# Side-chain changes in a minibinder against the endoribonuclease YoeB

The target is the bacterial endoribonuclease YoeB: MKWKILIEDSAEKDLVRFRRRDRKLYTKCFDLIRDIAKDPRTGIGKPERLRYHAAESWSRRVSEEHRLIYWINSAEQTVIVTSCYSHYGEH

The starting minibinder is: MTEEERERLRRRMLEFLDELEREYPELRKHADKIRRLLDDDDFMRALYELVKGDEDFQHLMKNNGFIFFFYIMGTLGDDDDFEEFMRYRRR

Co-folded model of the target and the binder:
Amino acid sequence: MKWKILIEDSAEKDLVRFRRRDRKLYTKCFDLIRDIAKDPRTGIGKPERLRYHAAESWSRRVSEEHRLIYWINSAEQTVIVTSCYSHYGEH
Amino acid sequence: MTEEERERLRRRMLEFLDELEREYPELRKHADKIRRLLDDDDFMRALYELVKGDEDFQHLMKNNGFIFFFYIMGTLGDDDDFEEFMRYRRR
Repeated sequence: MKWKILIEDSAEKDLVRFRRRDRKLYTKCFDLIRDIAKDPRTGIGKPERLRYHAAESWSRRVSEEHRLIYWINSAEQTVIVTSCYSHYGEH
Repeated sequence: MTEEERERLRRRMLEFLDELEREYPELRKHADKIRRLLDDDDFMRALYELVKGDEDFQHLMKNNGFIFFFYIMGTLGDDDDFEEFMRYRRR
């Protein structure tokens, strides 16, 4: 099954931040996105459904500190990536 | 990477860049730079390691071409090219 991936502006900014600071995390995020495009509910990064969200939201581990957050629009076979960088403690 | 794998990857990349440029004419400058790099052995070796396996490569290119190009520019492009690409992305 194939899925279309959309990256929201907030996640794009997170990816740019990883590219500037830590290319390994940048690459990891895209490894996760490649896997999500095959099956957004199973795969690498310990995919977990997030409770208490109106949309079908999931997370995968980028690192100990960072999670890739996305939600699934099954009707459109589309996944929307909303963030991948933890902003806690930063300015 | 065998010579056969290298030539197959080169052909697929040229096809991908042609399709990307049709959808995003503003990216012609960046696509042309990548076309020239397809003659560089070090670049092709790095690209091969990045895309590993035809299945993942085909799926991402076919359904998520802009995401794949973003990944290439961020992983294999220099800082100036990546920053210029990001400016066009945000037009």

All structures and outcomes below are computed predictions, and none rests on a measured affinity.

(1) Think of p.Gly77Met as a large upgrade to predicted binding over the starting design, which is the initial reference. This loop position hydrogen-bonds through its backbone to target Arg19 before and after the change. Elsewhere, binder Asp54 comes to pack on target Arg34, and binder Arg90 no longer sits near the like-charged target Lys13. The methionine makes no new contact, so its benefit may be indirect, perhaps through a less flexible loop. The mutant becomes the reference.

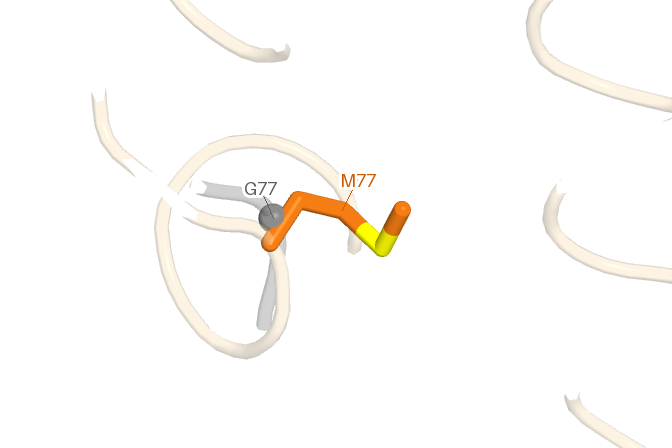
Close-up of p.Gly77Met, with the old side chain gray and the new one orange; target residues are blue in close-ups, but none is near enough to appear here. These views use one predicted model apiece and draw its polar contacts as dashes; the discussion ignores those that don't recur across predictions.

(2) From what the model says, p.Asp79Glu likely diminishes binding. In helix 6, Asp79 forms salt bridges with target Arg19 and Arg23, whereas glutamate keeps only Arg19. Binder Asp54 also stops packing on target Arg34. Since the charge is conserved, the shorter acid appears better placed to serve these arginines together. The reference stands.

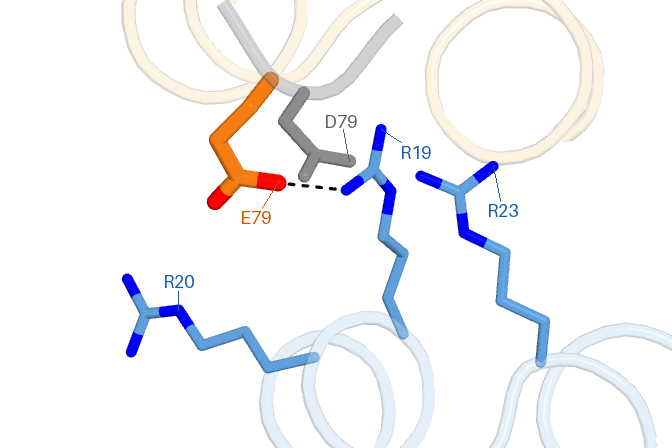
The change p.Asp79Glu beside target Arg19, Arg20 and Arg23.

(3) The p.Asp56Glu/p.His59Tyr/p.Asn64Asp mutant is set against the reference, and its predicted binding is far inferior. In helix 4, Glu56 adds a salt bridge with target Arg34, and Tyr59 adds hydrogen bonds to the backbone of target Trp3 and Lys4. Loop residue 64, however, loses all steady contact, including its hydrogen bonds to the backbone of target Trp3 and Ile5. Aspartate lacks the amide donor of asparagine, a plausible but unisolated cause. The changes are dropped.

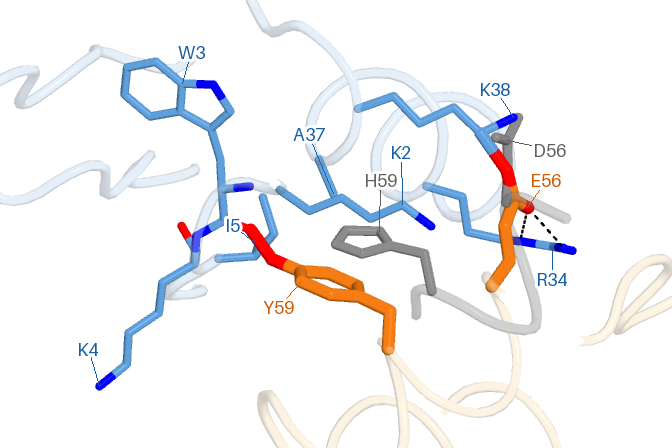
The changes p.His59Tyr and p.Asp56Glu with target Lys2 through Ile5, Arg34, Ala37 and Lys38.

(4) Between p.Ile67Phe/p.Asp79Trp and the reference, the predicted advantage in binding lies heavily with the reference, which is retained. In helix 5, Phe67 keeps the packing on target Ile7 and Phe30 and also reaches Ile33. Trp79 trades the salt bridges for packing on target Val16, Arg19 and Arg20, while binder Glu83 loses its bridge to Arg20. Extra bulk may be poor compensation for lost charge pairing, although either change could be responsible.

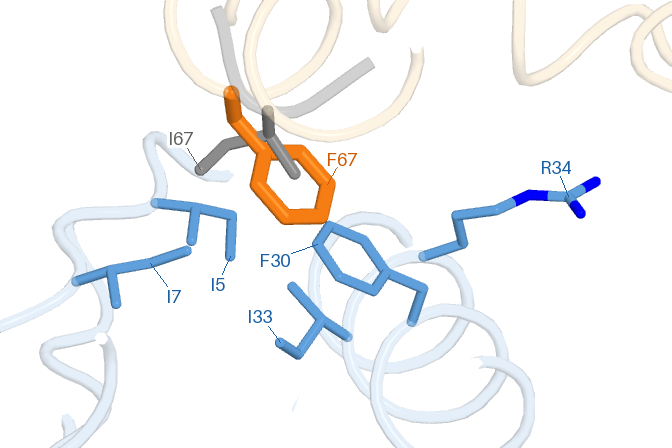
The change p.Ile67Phe among target Ile5, Ile7, Phe30, Ile33 and Arg34.

(5) When p.Asp80Glu is evaluated for its effect on binding, the computed call is neutral. Neither acid at this helix 6 position makes steady contact with the target, which probably explains why length matters less here than at neighboring position 79. The change is not kept.

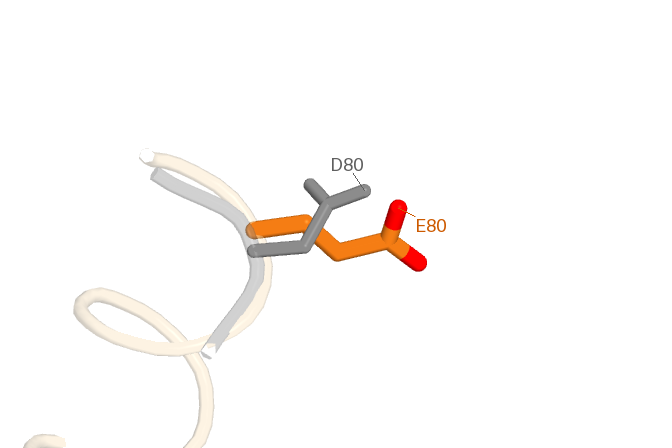
The change p.Asp80Glu, with no target residue near enough to be drawn.

(6) Think of p.Asp56Glu/p.Phe57Tyr/p.His59Arg as an upgrade to predicted binding. All three changes lie in helix 4. Tyr57 still packs on target Arg34, and its hydroxyl allows a new hydrogen bond to target Asp31. Glu56 keeps the packing on target Arg34 and Lys38, losing the Lys38 salt bridge but also an unfavorable approach to target Asp35. Arg59 gives up the histidine's contact with target Lys2. The credit cannot be divided from this comparison, and all three enter the reference.

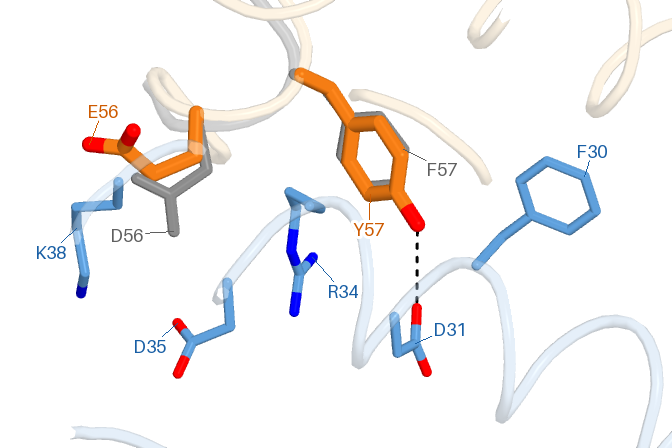
The changes p.Asp56Glu and p.Phe57Tyr facing target Phe30, Asp31, Arg34, Asp35 and Lys38.

(7) According to the model, p.Arg59Glu likely has no effect on binding. Arg59 has no steady partner, and glutamate only grazes target Lys2. Nearby, binder Glu56 pairs with target Lys38 but approaches the like-charged Asp35, and binder Tyr57 hydrogen-bonds to target Arg34. Tolerance of a charge reversal suggests that position 59 is peripheral. The reference keeps Arg59.

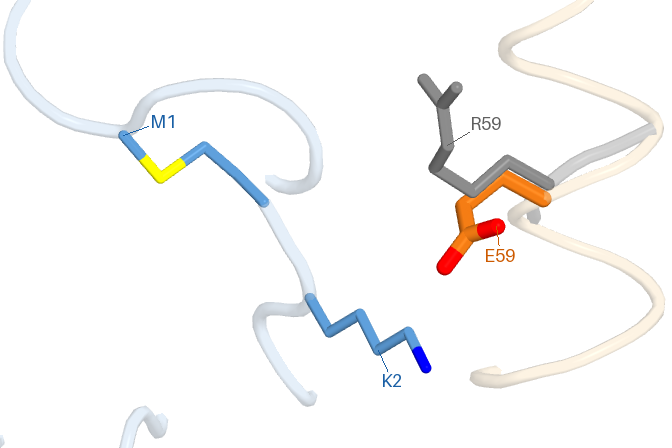
The change p.Arg59Glu near target Met1 and Lys2.

(8) Set against the reference, p.Glu56Arg/p.Asp79Glu/p.Arg90Met proves far inferior in modelled binding. Arg56 bridges to target Asp35 but brings positive charge close to target Arg34 and Lys38. Glu79 again loses target Arg23, and Met90, in helix 6, replaces a salt bridge to target Glu12 with marginal contact. Each change plausibly worsens the charge match, though only p.Asp79Glu has been seen alone. None is carried forward.

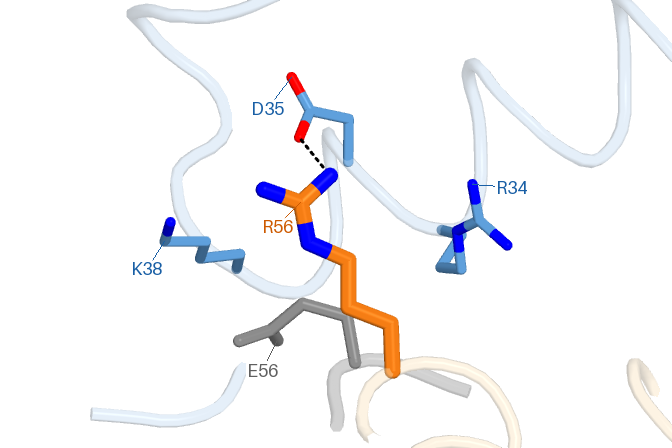
The change p.Glu56Arg beside target Arg34, Asp35 and Lys38.

(9) In the comparison of p.Ile72Leu/p.Thr75Ala with the reference, the predicted binding advantage goes to the mutant. The contacts of these helix 5 positions do not explain it: residue 72 stays off the target, and residue 75 still only brushes target Arg23 and Tyr26. The helix may settle differently, since binder Tyr71 gains packing on target Tyr26. Binder Glu56 also bridges to target Lys38 and binder Tyr57 bonds to the backbone of target Asp31, while binder Arg89 loses its bridge to target Glu12. The mutant becomes the reference.

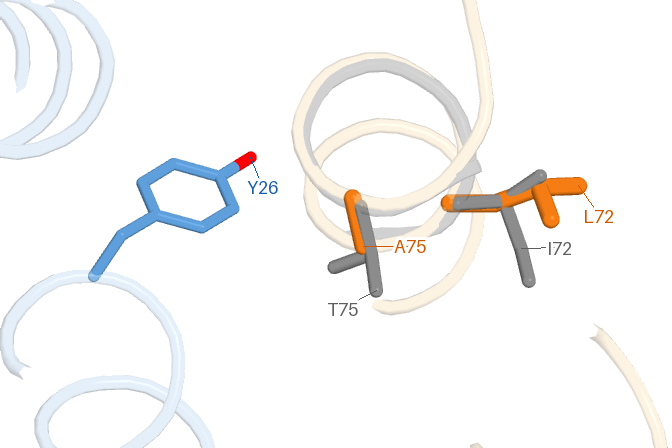
The changes p.Thr75Ala and p.Ile72Leu, drawn with target Tyr26.

(10) For p.Leu60Ile/p.Met86Glu, the computed call on binding is unfavorable. In helix 4, residue 60 moves from target Arg34 to Lys2, Ala37 and Lys38, and binder Tyr57 loses its hydrogen bonds to target Asp31. In helix 6, Glu86 keeps target Val16 but not Glu12, whose charge it now shares. Either disturbance could account for the result, and the reference stands.

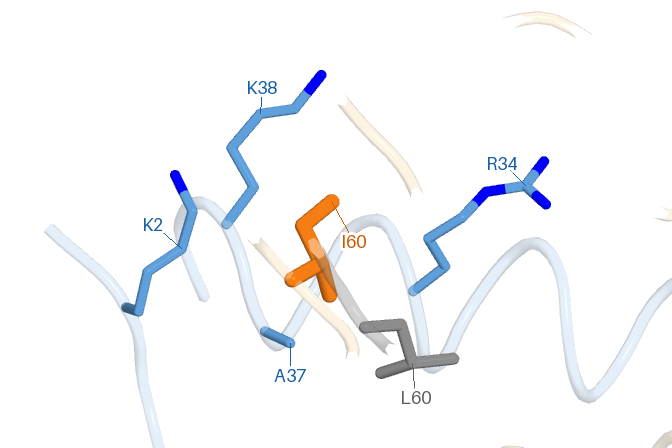
The change p.Leu60Ile with target Lys2, Arg34, Ala37 and Lys38.

(11) Think of p.Ile67Thr as a large downgrade to predicted binding. Ile67 rests on a hydrophobic patch formed by target Ile5, Ile7 and Phe30, while the smaller, polar threonine makes only glancing contact with Ile7. The binder shifts, its Phe68 moves onto target Ile5 and Ile33, and its Glu56 loses target Arg34 and Lys38. This isolated change suggests that nonpolar packing at 67 helps hold the whole arrangement in place. Ile67 is retained.

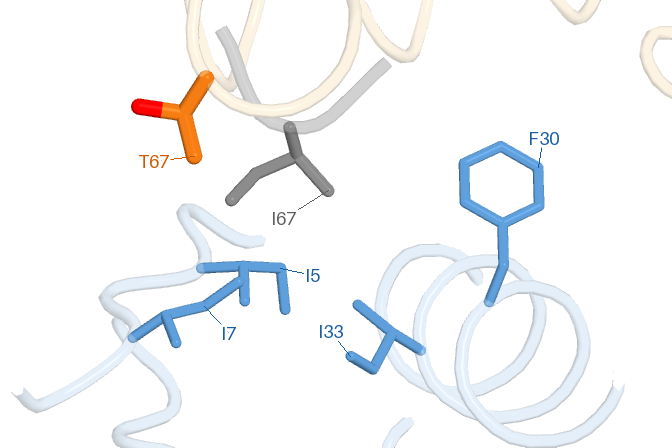
The change p.Ile67Thr against target Ile5, Ile7, Phe30 and Ile33.

(12) From what the model says, p.Tyr57Phe likely diminishes binding sharply. Without the hydroxyl, residue 57 loses its hydrogen bonds to the side chain and backbone of target Asp31, along with its packing on target Arg34. Binder Asp54 stops packing on Arg34 too. The hydroxyl appears to tether the ring, which supports a role for Tyr57 in the gain of mutant 6. The tyrosine stays.

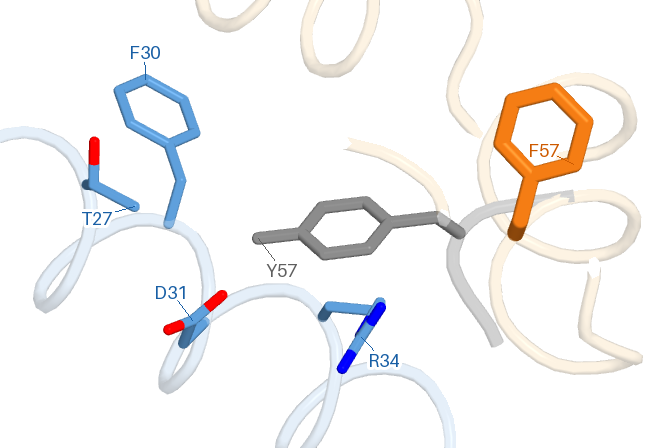
The change p.Tyr57Phe beside target Thr27, Phe30, Asp31 and Arg34.

(13) The p.Glu55Asp/p.Leu60Ile/p.Tyr71Leu mutant, set against the reference, is predicted to be far inferior in binding. Residue 55, in helix 4, remains out of contact, and Ile60 this time stays on target Arg34. In helix 5, Tyr71 spans target Tyr26, Thr27 and Phe30, but leucine reaches only Phe30. Binder Tyr57 again lets go of target Asp31. Loss of the broad ring may contribute, though it is not isolated. The mutant is discarded.

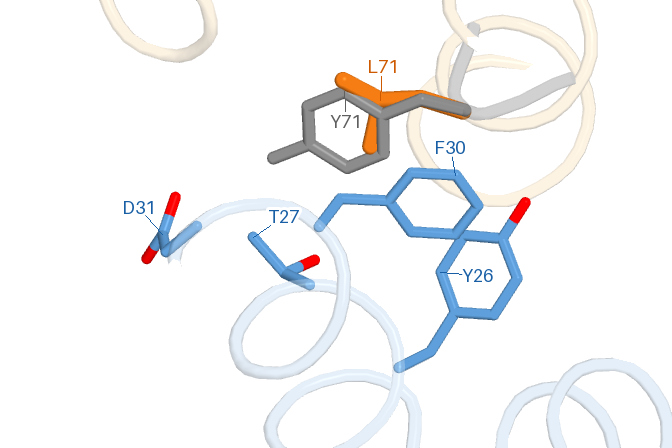
The change p.Tyr71Leu with target Tyr26, Thr27, Phe30 and Asp31.

(14) Weighing p.Ile67Thr/p.Tyr71Leu against the reference gives the reference a wide advantage in predicted binding, and it is kept. Thr67 here packs on target Ile5 and Ile7 and bonds to the Ile5 backbone, but leaves Phe30. Leu71 packs on target Phe30 and Ile33, with a backbone hydrogen bond to Tyr26. Binder Phe70 also leaves Phe30, as binder Leu50, Phe68 and Ala75 move onto it. This repacking apparently cannot replace the original fit.

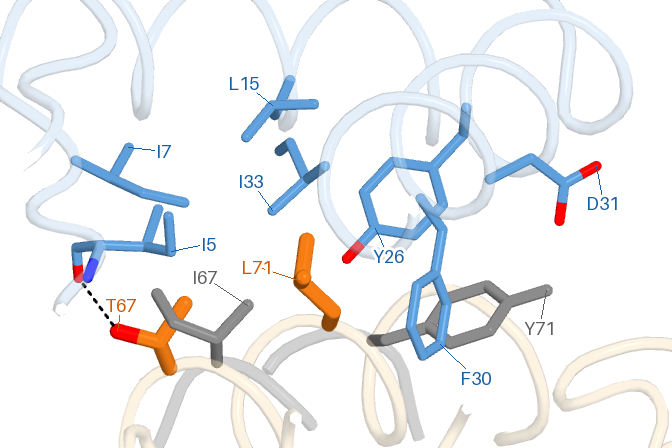
The changes p.Tyr71Leu and p.Ile67Thr among target Ile5, Ile7, Leu15, Tyr26, Phe30 and Ile33.

(15) On evaluation of p.Arg59Glu/p.Ile67Thr, the computed call on binding is strongly unfavorable. Glu59 gains a salt bridge to target Lys2, but Thr67 keeps only a faint contact with target Ile7. The binder shifts, and its Asp54 and Glu56 come off target Arg34. Given mutants 7 and 11, the threonine is the likely cause, and a peripheral salt bridge does not offset it. Neither change is adopted.

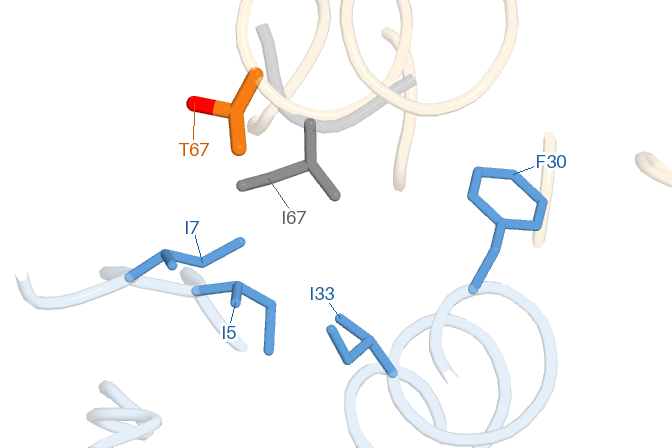
The change p.Ile67Thr with target Ile5, Ile7, Phe30 and Ile33.

(16) Think of p.Ile67Tyr/p.Asp79Lys/p.Arg90Asn as a steep downgrade to expected binding. Tyr67 packs on target Ile7 and bonds to its backbone, but abandons Ile5 and Phe30. Lys79 forfeits the salt bridges to target Arg19 and Arg23, as expected for a positive side chain, and Asn90 loses target Glu12. With several sites disturbed, no single change can be blamed. The reference is unchanged.

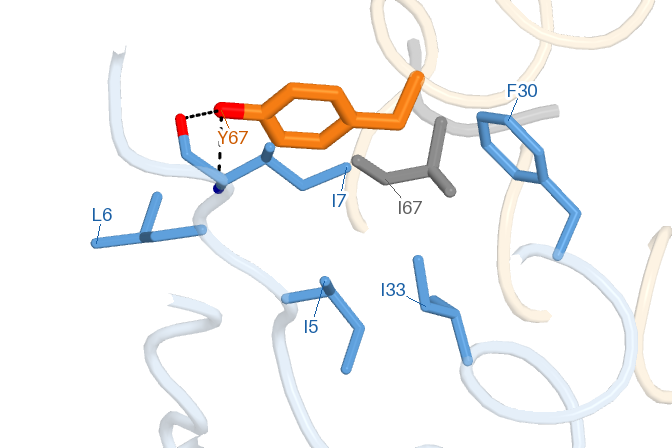
The change p.Ile67Tyr near target Ile5, Leu6, Ile7, Phe30 and Ile33.

(17) The model indicates that p.Asn64Gln/p.Tyr71His likely weakens binding greatly. Gln64 keeps the hydrogen bond to the backbone of target Ile5 and adds packing on Lys4, but loses the bond to Trp3. His71 retains target Phe30 while losing Tyr26 and Thr27. A longer amide and a smaller ring may each fit less well, but their effects are not separated. Both are dropped.

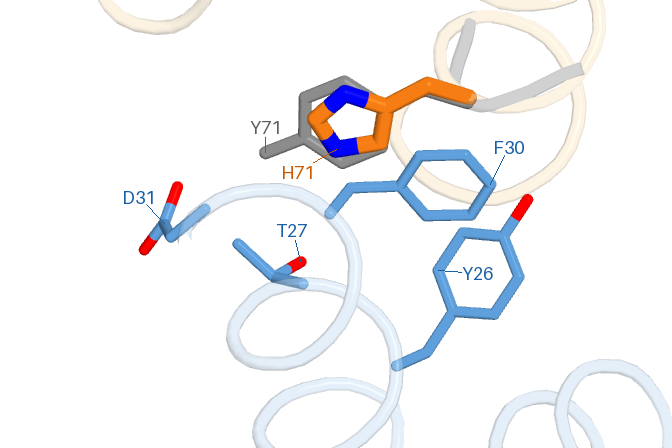
The change p.Tyr71His facing target Tyr26, Thr27, Phe30 and Asp31.

(18) Set against the reference, p.Leu60Ile/p.Ile67Thr/p.Arg89Tyr is far inferior in predicted binding. The model cannot place this mutant reliably, so its contacts are unknown. In the reference, Leu60 packs on target Arg34, Ile67 covers the hydrophobic patch, and Arg89, in helix 6, only skims target Glu12. Thr67 is suspect from mutant 11, although the other changes may contribute. The reference stands.

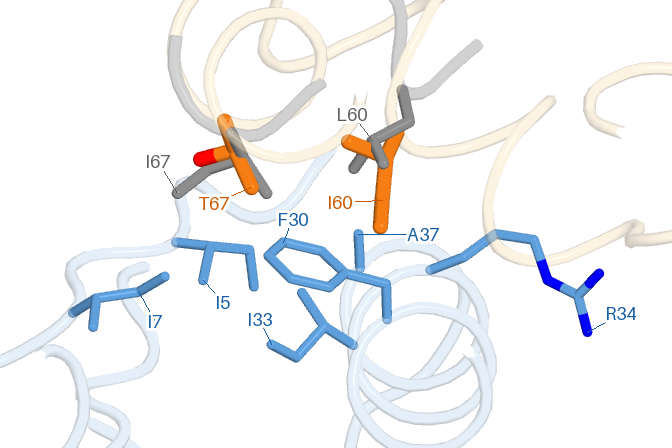
The changes p.Ile67Thr and p.Leu60Ile laid onto the reference pose, with target Ile5, Ile7, Phe30, Ile33, Arg34 and Ala37.

(19) Between p.Tyr71His/p.Gly74Ala and the reference, predicted binding strongly favors the reference. His71 packs on target Tyr26 and Phe30 and hydrogen-bonds to Tyr26, but misses Thr27. In helix 5, Ala74 keeps the backbone bond to target Arg19 and exchanges the one to Tyr26 for packing. The added methyl may crowd a close approach, though its effect cannot be separated from that of the histidine. Neither change is kept.

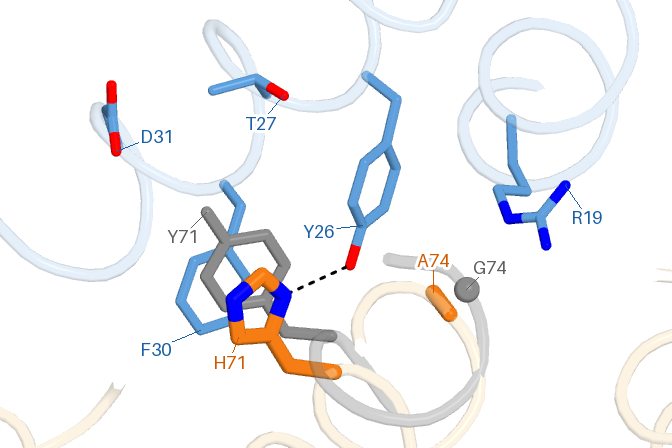
The changes p.Tyr71His and p.Gly74Ala with target Arg19, Tyr26, Thr27, Phe30 and Asp31.

The best design overall is mutant 9, which carries p.Asp56Glu/p.Phe57Tyr/p.His59Arg/p.Ile72Leu/p.Thr75Ala/p.Gly77Met. Its interface is modelled with confidence, and it is predicted to bind far better than the starting design.

Its sequence is: MTEEERERLRRRMLEFLDELEREYPELRKHADKIRRLLDDDDFMRALYELVKGDEEYQRLMKNNGFIFFFYLMGALMDDDDFEEFMRYRRR

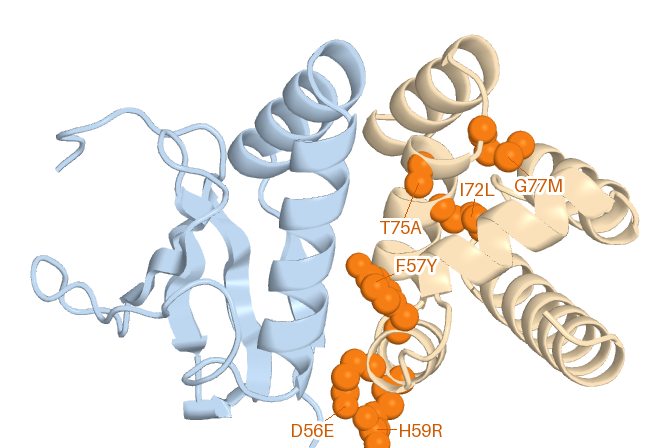
The final complex, with the target pale blue, the binder pale orange and the side chains that differ from the start as orange spheres.

The predictions favor a hydrophobic center on target Ile5, Ile7 and Phe30, covered by isoleucine at binder position 67. Binder Phe70 and Tyr71 extend it toward target Leu15, Tyr26 and Thr27, and binder Phe82 and Met86 cover target Val16. Around this center, they favor precisely placed polar groups on the binder: tyrosine at 57 for target Asp31, asparagine at 64 for the backbone of target Trp3 and Ile5, and aspartate at 79 for target Arg19 and Arg23.

In the favored design, binder acids at 54, 56 and 83 meet target Arg34, Lys38 and Arg20, and binder Arg90 meets target Glu12. Met77 and the Leu72/Ala75 pair seem to help indirectly, while positions 59 and 80 tolerate the single changes tried.

The clearest things to avoid, according to the predictions, are threonine at 67, loss of the hydroxyl at 57 and a longer acid at 79. Positive charge at 56 or 79, smaller side chains at 71, and replacement of Leu60, Asn64 or Gly74 also appear disfavored, but that evidence comes only from combined changes.